Client: An arginine juts from a helix in the site this nanobody is meant to cover. The target is a RelE/ParE family toxin of a type II toxin-antitoxin system, from Fastidiosibacteraceae.

The target sequence is: MRNYKIKKFASESKHISDADLKETLNYFASLDDLGKQRYSLGGSLYKLKVATDNKGKSGSSRTIIVFSDGVVCYWVHCFKKNEKENFTKRELVDFKKLSSILLSLSDSDVQTLIADKKLFEVI

The starting nanobody is: QVQLVESGGGLVQVGGSLRLSCVVSGSISDIYIIGWYRQAPGKRREMVADIDHDGDTNYAGSVKGRFTISRDNAKKTSYLQMNNVKPEDTGVYYCRLTGPKGYWGQGTQVTVSS

Folding the sequences together gives this model.
């Protein structure tokens, strides 16, 4: 499954390793439909917690992803547990617009965005 | 090696209260979500409530304000406090552990008598 960060997410997530992102995505992708729906914001949007430290601190980074099962994941927003409790209807509309754009990207579109440093592969 | 055992089901009168328990046994280290689902005869299994490692809860709209989910991480136990029960709450209640692998309990019957 292809796995990418948009530029905004990359700047927000400097404290999160690609390994932590991959681990979280692997966990999420392994869930059945009921498990995935628990994290759903509607459409292809999901809110996930990314654990960054297992030393007894709660890993508190919250993330928004655009996810197409078995196809692709785009990491689009990172925020702290205490910064945001709920998204407004307008914010969700904006994320859904972004989701539609990202999910329409061809492989060549993705490569162009990577070359332009607007998209980064999670390795 | 992971098992979930529900208890506390039974007969309860309309407007009454009942407390369900789900004990998780086996080697579970981590950030799992514990949830309660129910299935009435002839209906699909539906989410009732869940609670994550940090205590963040979700509730189905039909039970919000009447049911309370909690967990005791030391005992690896989730509780579902059911208050002001209605006939519509009748069904088999299943505990579910959501993690790298999903686990279900065997279910416990709740019957609300009018």
């Amino acid at each position: 499954m292809r796995n990418y960060k948009i530029k905004k997410f990359a700047s927000e997530s400097k404290h999160i390793s690609d390994a932590d992102l991959k681990e979280t995505l692997n966990y999420f992708a392994s869930l059945d439909d009921l498990g995935k729906q628990r994290y759903s914001l509607g459409g292809s949007l999901y809110k996930l917690k990314v654990a960054t430290d297992n030393k007894g601190k709660s890993g508190s980074s919250r993330t928004i992803i655009v996810f197409s099962d078995g196809v692709v994941c785009y990491w689009v927003h990172c925020f702290k547990k205490n910064e945001k409790e709920n998204f407004t209807k307008r914010e969700l509309v904006d994320f859904k617009k972004l989701s539609s754009i990202l999910l329409s990207l061809s492989d060549s579109d993705v490569q162009t965005l990577i070359a332009d440093k607007k998209l980064f592969e999670v390795i | 090696q992971v098992q979930l055992v529900e208890s506390g089901g039974g007969l309860v009168q309309v407007g009454g209260s009942l407390r369900l328990s789900c004990v998780v046994s086996g080697s579970i280290s981590d950030i799992y979500i514990i949830g309660w689902y129910r299935q009435a005869p002839g209906k699909r299994r539906e989410m009732v409530a869940d609670i994550d490692h940090d205590g963040d809860t979700n509730y189905a709209g039909s039970v919000k304000g009447r049911f309370t989910i909690s967990r005791d991480n030391a005992k690896k136990t989730s509780y579902l406090q059911m208050n002001n029960v209605k006939p519509e709450d009748t069904g088999v209640y299943y505990c579910r552990l959501t993690g790298p692998k999903g686990y279900w309990g065997q279910g416990t019957q709740v019957t609300v008598s009018s």

How does the nanobody meet that arginine?

Consultant: Every structure and binding effect here is a computed judgement from a model of the interface, not a measurement. Numbering runs sequentially along each chain, without an antibody scheme.

The arginine is target R38, and D50 in the binder's CDR2 forms a salt bridge with it. Binder I33 rests against target R38 and Y39, while framework Y37 and W104 touch target L34. Binder D54 pairs with target K49, and binder R96 with target D32.

Client: What does D50Y do?

Consultant: It is predicted to be severely damaging. Tyrosine cannot replace the aspartate's salt bridge to target R38, and the nanobody can no longer be placed reliably. Lost charge, added bulk or both may be responsible.

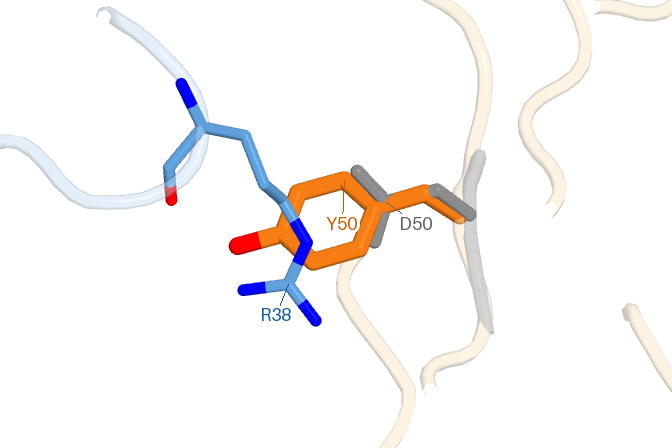
D50Y is overlaid on the earlier pose beside target R38, with the old side chain gray, the new one orange and target residues blue. Only one of the repeated predictions is pictured each time, with dashes for its possible hydrogen bonds; some don't hold up in repeat predictions, and the text doesn't count them.

Client: And N58K, also in CDR2?

Consultant: The modelled interface improves, and this becomes the working design. Asparagine only grazes target R38, whereas lysine lies along it and hydrogen-bonds to its backbone, apparently outweighing the nearness of like charges. Binder D56 also gains a salt bridge to R38, and binder G99 a backbone hydrogen bond with target D32.

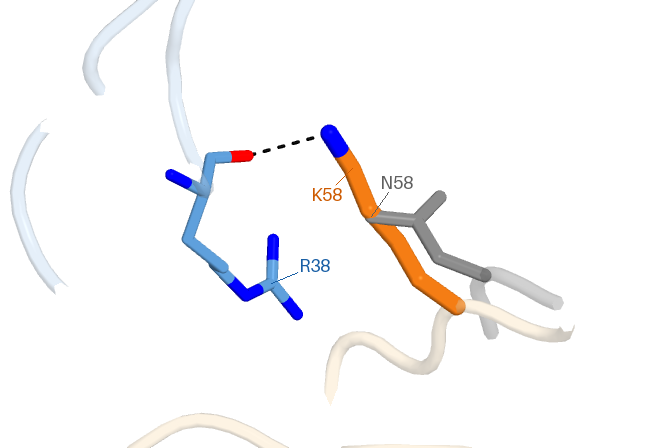
N58K is shown with target R38.

Client: What about D54L in the same loop?

Consultant: This variant is expected to be a stronger binder, so L54 stays. In the working design, the aspartate merely touches target K49 and K57. Leucine meets target K49 and A51, and its backbone hydrogen-bonds to K49. A nonpolar side chain plausibly suits alanine and the lysine's hydrocarbon stem. Binder I31 also picks up target Y27.

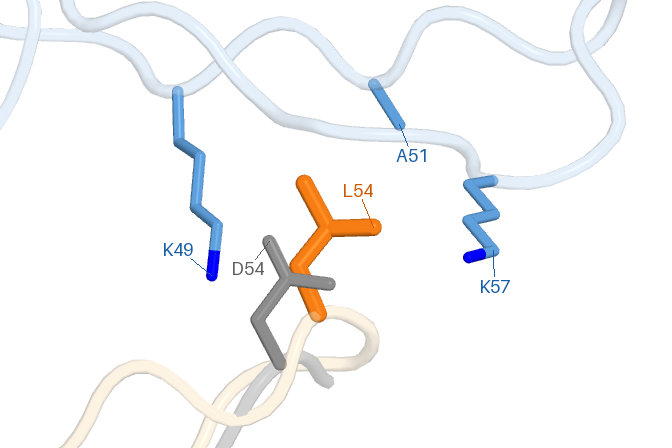
D54L appears among target K49, A51 and K57.

Client: How does I33V fare in CDR1?

Consultant: It brings a large predicted loss. Valine, one carbon smaller, still touches target R38 and Y39, but binder L54 loses its hydrogen bond to target K49. Isoleucine's exact shape may help seat the neighbouring loop.

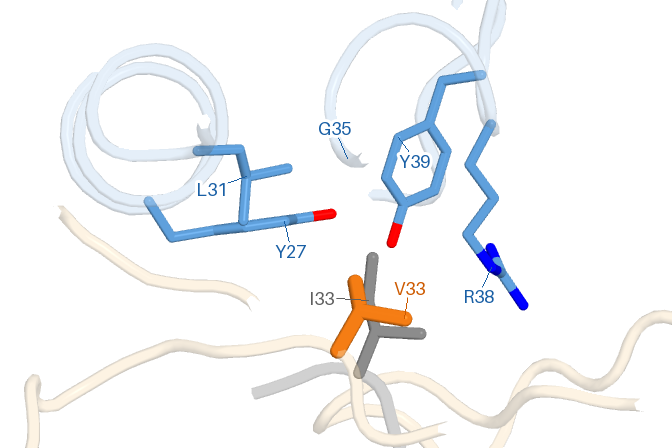
I33V is drawn with target Y27, L31, G35, R38 and Y39.

Client: And G99V/P100L in CDR3?

Consultant: The modelled interface deteriorates sharply. The backbone bond from glycine to target D32 disappears, and valine only skims target S30 and L31. Leucine, like the proline before it, makes little contact. The two mutations' effects cannot be separated here.

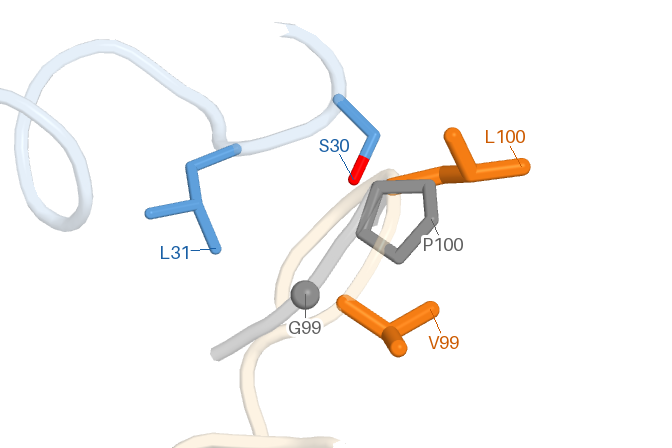
G99V/P100L is shown near target S30 and L31.

Client: What about P100Q alone?

Consultant: It is predicted to be tolerated, with no real change, and is not kept. Glutamine rests against target S30, which proline hardly reaches, but that contact seems to add little.

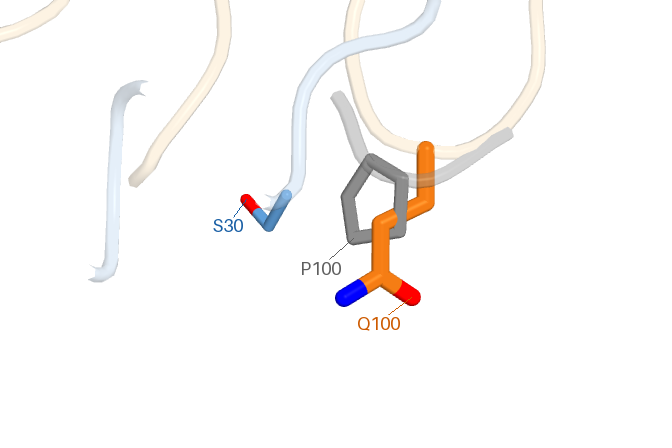
P100Q appears beside target S30.

Client: What happens with K58D?

Consultant: A much weaker binder is expected. The short aspartate scarcely reaches target R38, giving up the lysine's packing. Reach seems to matter more here than a complementary charge.

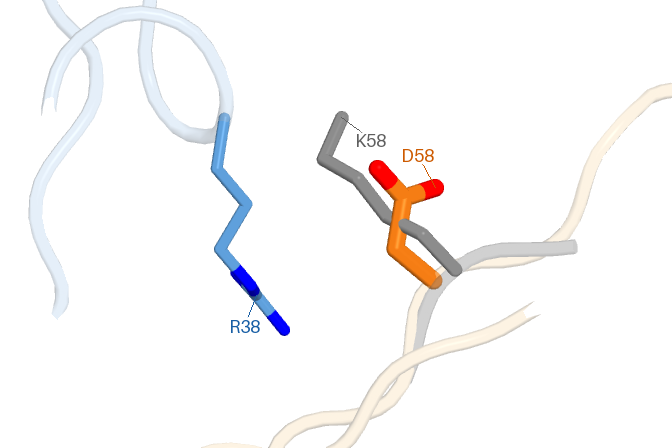
K58D is drawn with target R38.

Client: And I33L/P100A?

Consultant: That pair is a predicted loss. Leucine keeps contact with target R38 but loses Y39, while alanine stays as marginal to target S30 as proline. The lost aromatic contact is a plausible cause, though neither mutation is isolated.

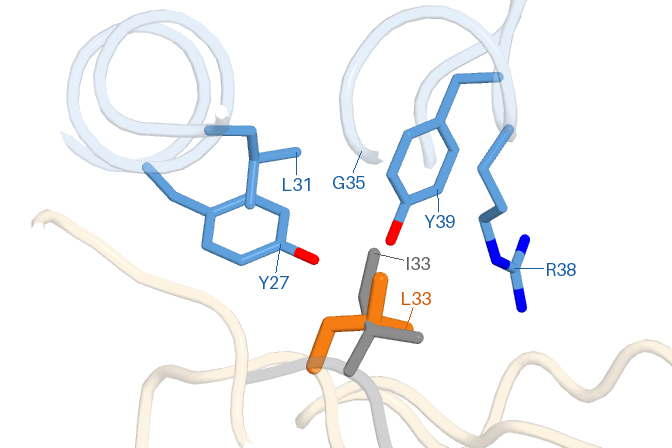
I33L is shown among target Y27, L31, G35, R38 and Y39.

Client: What does D52I do in CDR2?

Consultant: It is predicted to be very damaging. Isoleucine trades a hydrogen bond to target Y39 for packing against R38 and Y39. Binder Y32 and I33 gain contacts, but binder D56 loses its salt bridge to R38, and I31 leaves target Y27. Extra packing apparently cannot replace this polar network.

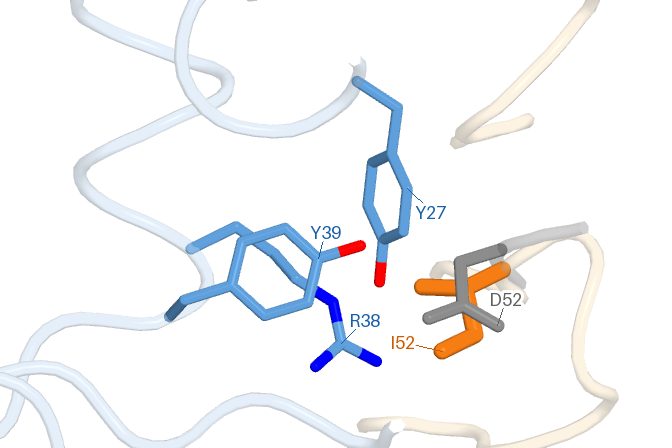
D52I appears with target Y27, R38 and Y39.

Client: How about I31R/P100N?

Consultant: This is a predicted gain, and both mutations join the working design. In CDR1, arginine keeps the isoleucine's contact with target Y27 and adds a salt bridge to target E23. Asparagine only brushes target S30, L31 and D32. The charge pair is an appealing explanation, but the credit belongs to the mutations together.

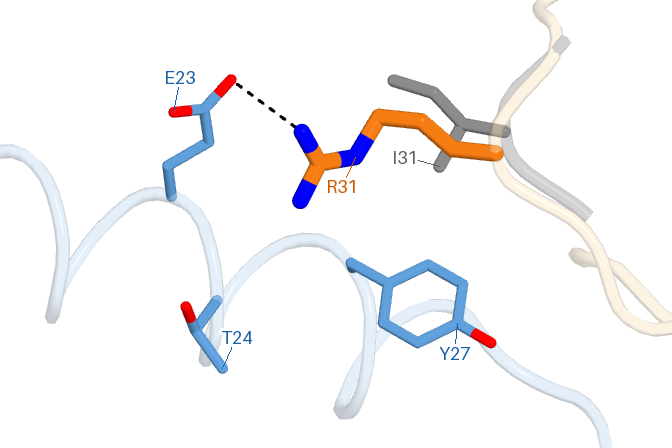
I31R is drawn with target E23, T24 and Y27.

Client: And T98Y in CDR3?

Consultant: The modelled interface deteriorates badly. Threonine sits lightly by target L31, D32 and G35. Tyrosine leans on target L34, while binder R96 loses its own contact there and binder I33 gains target L31. The ring may be too bulky so close to the helix.

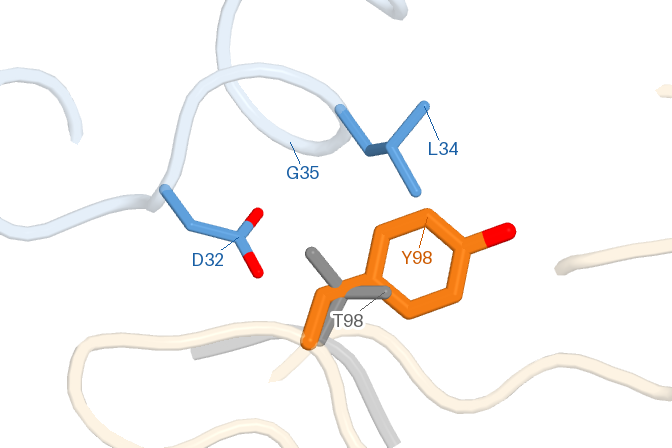
T98Y is shown near target D32, L34 and G35.

Client: What about G102T, further along that loop?

Consultant: It is predicted to be advantageous and is carried forward. Glycine hardly meets target D32, whereas threonine hydrogen-bonds to it through both backbone and side chain and touches target L34. Binder T98 settles against target L34 and G35. These gains seem to outweigh binder R96 losing its D32 salt bridge and L34 contact, and binder K58 lying near the like charge of R38.

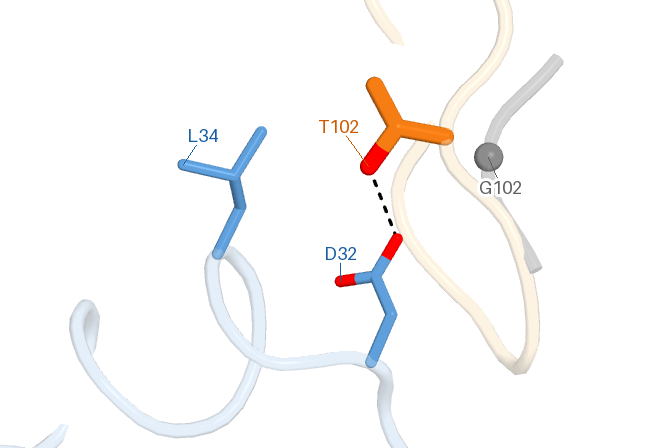
G102T appears beside target D32 and L34.

Client: How does K58L compare?

Consultant: Predicted binding is essentially unchanged, so K58 remains. Leucine still lies against target R38, shedding both the hydrogen bond to its backbone and the charge repulsion. Those effects may cancel.

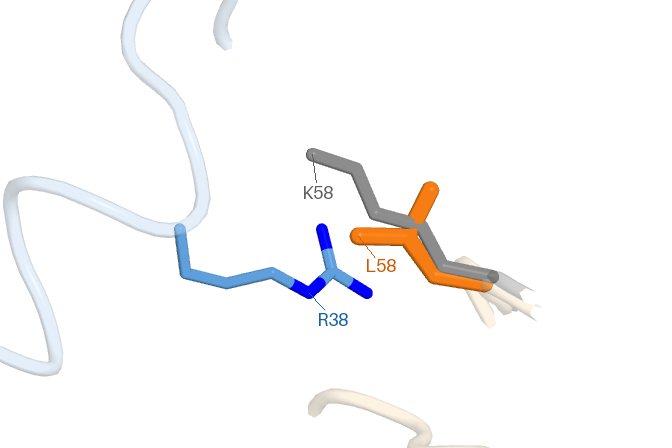
K58L is shown with target R38.

Client: And R96L/T102K?

Consultant: This variant is expected to be a weaker binder. Binder position 96 only skims target L34 either way. Lysine touches target D32 and L34 but lacks the threonine's hydrogen bonds, and binder T98 loses its packing. The missing bonds may explain the result, though R96L could contribute.

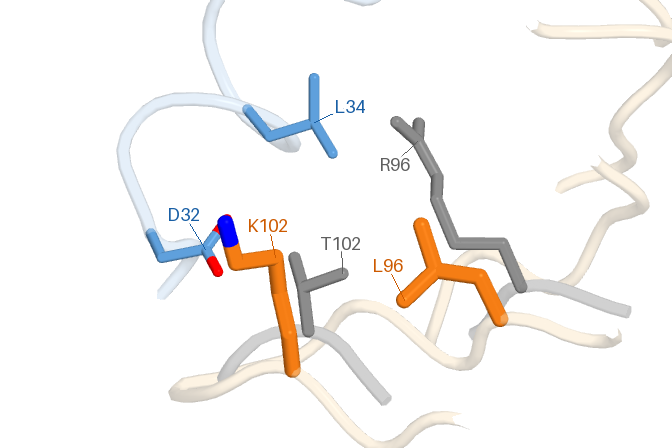
R96L/T102K is drawn with target D32 and L34.

Client: What does D56W do in CDR2?

Consultant: The modelled interface holds about level, and the working design keeps D56. Tryptophan retains the backbone hydrogen bond to target R38 and exchanges the salt bridge for contact with target Y39, K47, L48 and K49. Binder L54 loses target A51, so the trade looks even.

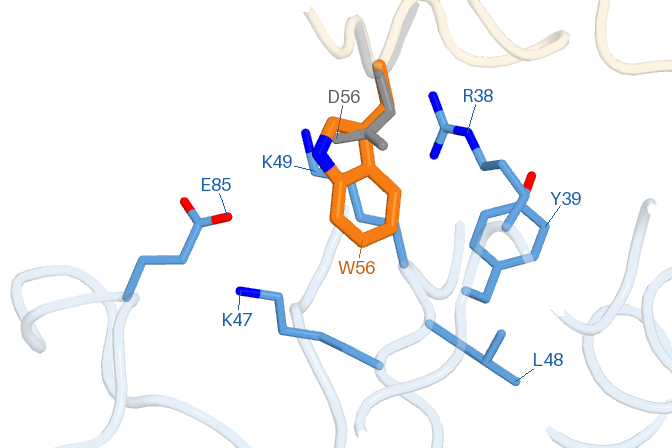
D56W appears among target R38, Y39, K47, L48, K49 and E85.

Client: And D50L?

Consultant: The predicted loss is large. The salt bridge to target R38 is gone, and no dependable binding orientation emerges. Since leucine and tyrosine fare alike, the missing carboxylate is the likely common cause.

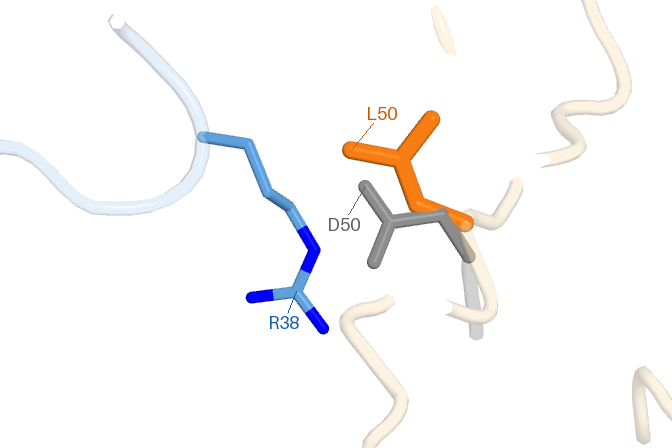
D50L is shown with target R38.

Client: What about H53F/G99L?

Consultant: The pair is predicted to be damaging. Phenylalanine in CDR2 touches target Y27 as histidine does, and leucine keeps the glycine's backbone bond to target D32. Binder T98 loses target L34, but the contacts otherwise explain little.

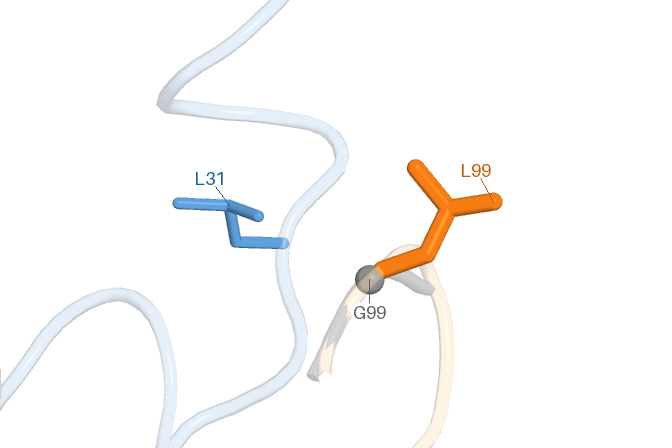
G99L appears beside target L31.

Client: Which design comes out best overall?

Consultant: The one carrying I31R/D54L/N58K/P100N/G102T. It is expected to be a much stronger binder than the start, and its interface is modelled with confidence.

Its sequence is: QVQLVESGGGLVQVGGSLRLSCVVSGSISDRYIIGWYRQAPGKRREMVADIDHLGDTKYAGSVKGRFTISRDNAKKTSYLQMNNVKPEDTGVYYCRLTGNKTYWGQGTQVTVSS

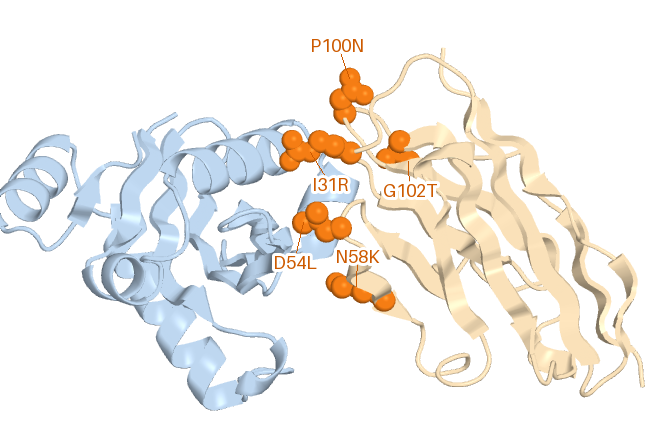
The final complex shows the target in pale blue and the binder in pale orange, with side chains that differ from the start as orange spheres.

Client: So what does this target want from a binder?

Consultant: The predictions favor a polar CDR2 network around target R38 and Y39, with binder D50 supplying a salt bridge, D52 a hydrogen bond, and CDR1's I33 fitting against both target residues. Binder position 58 seems to need enough reach to lie along R38, as lysine or leucine has, while position 56 accepts aspartate or tryptophan.

Around that core, they favor nonpolar L54 against target K49 and A51, and hydrogen-bonding T102 at target D32. Binder R31, reaching target E23 and Y27, is favored in combination with N100.

They argue against hydrophobic replacements at binder positions 50 and 52, trimming I33, aspartate at 58 and a bulky ring at 98. Keeping G99 looks prudent too, although that evidence comes only from paired mutations.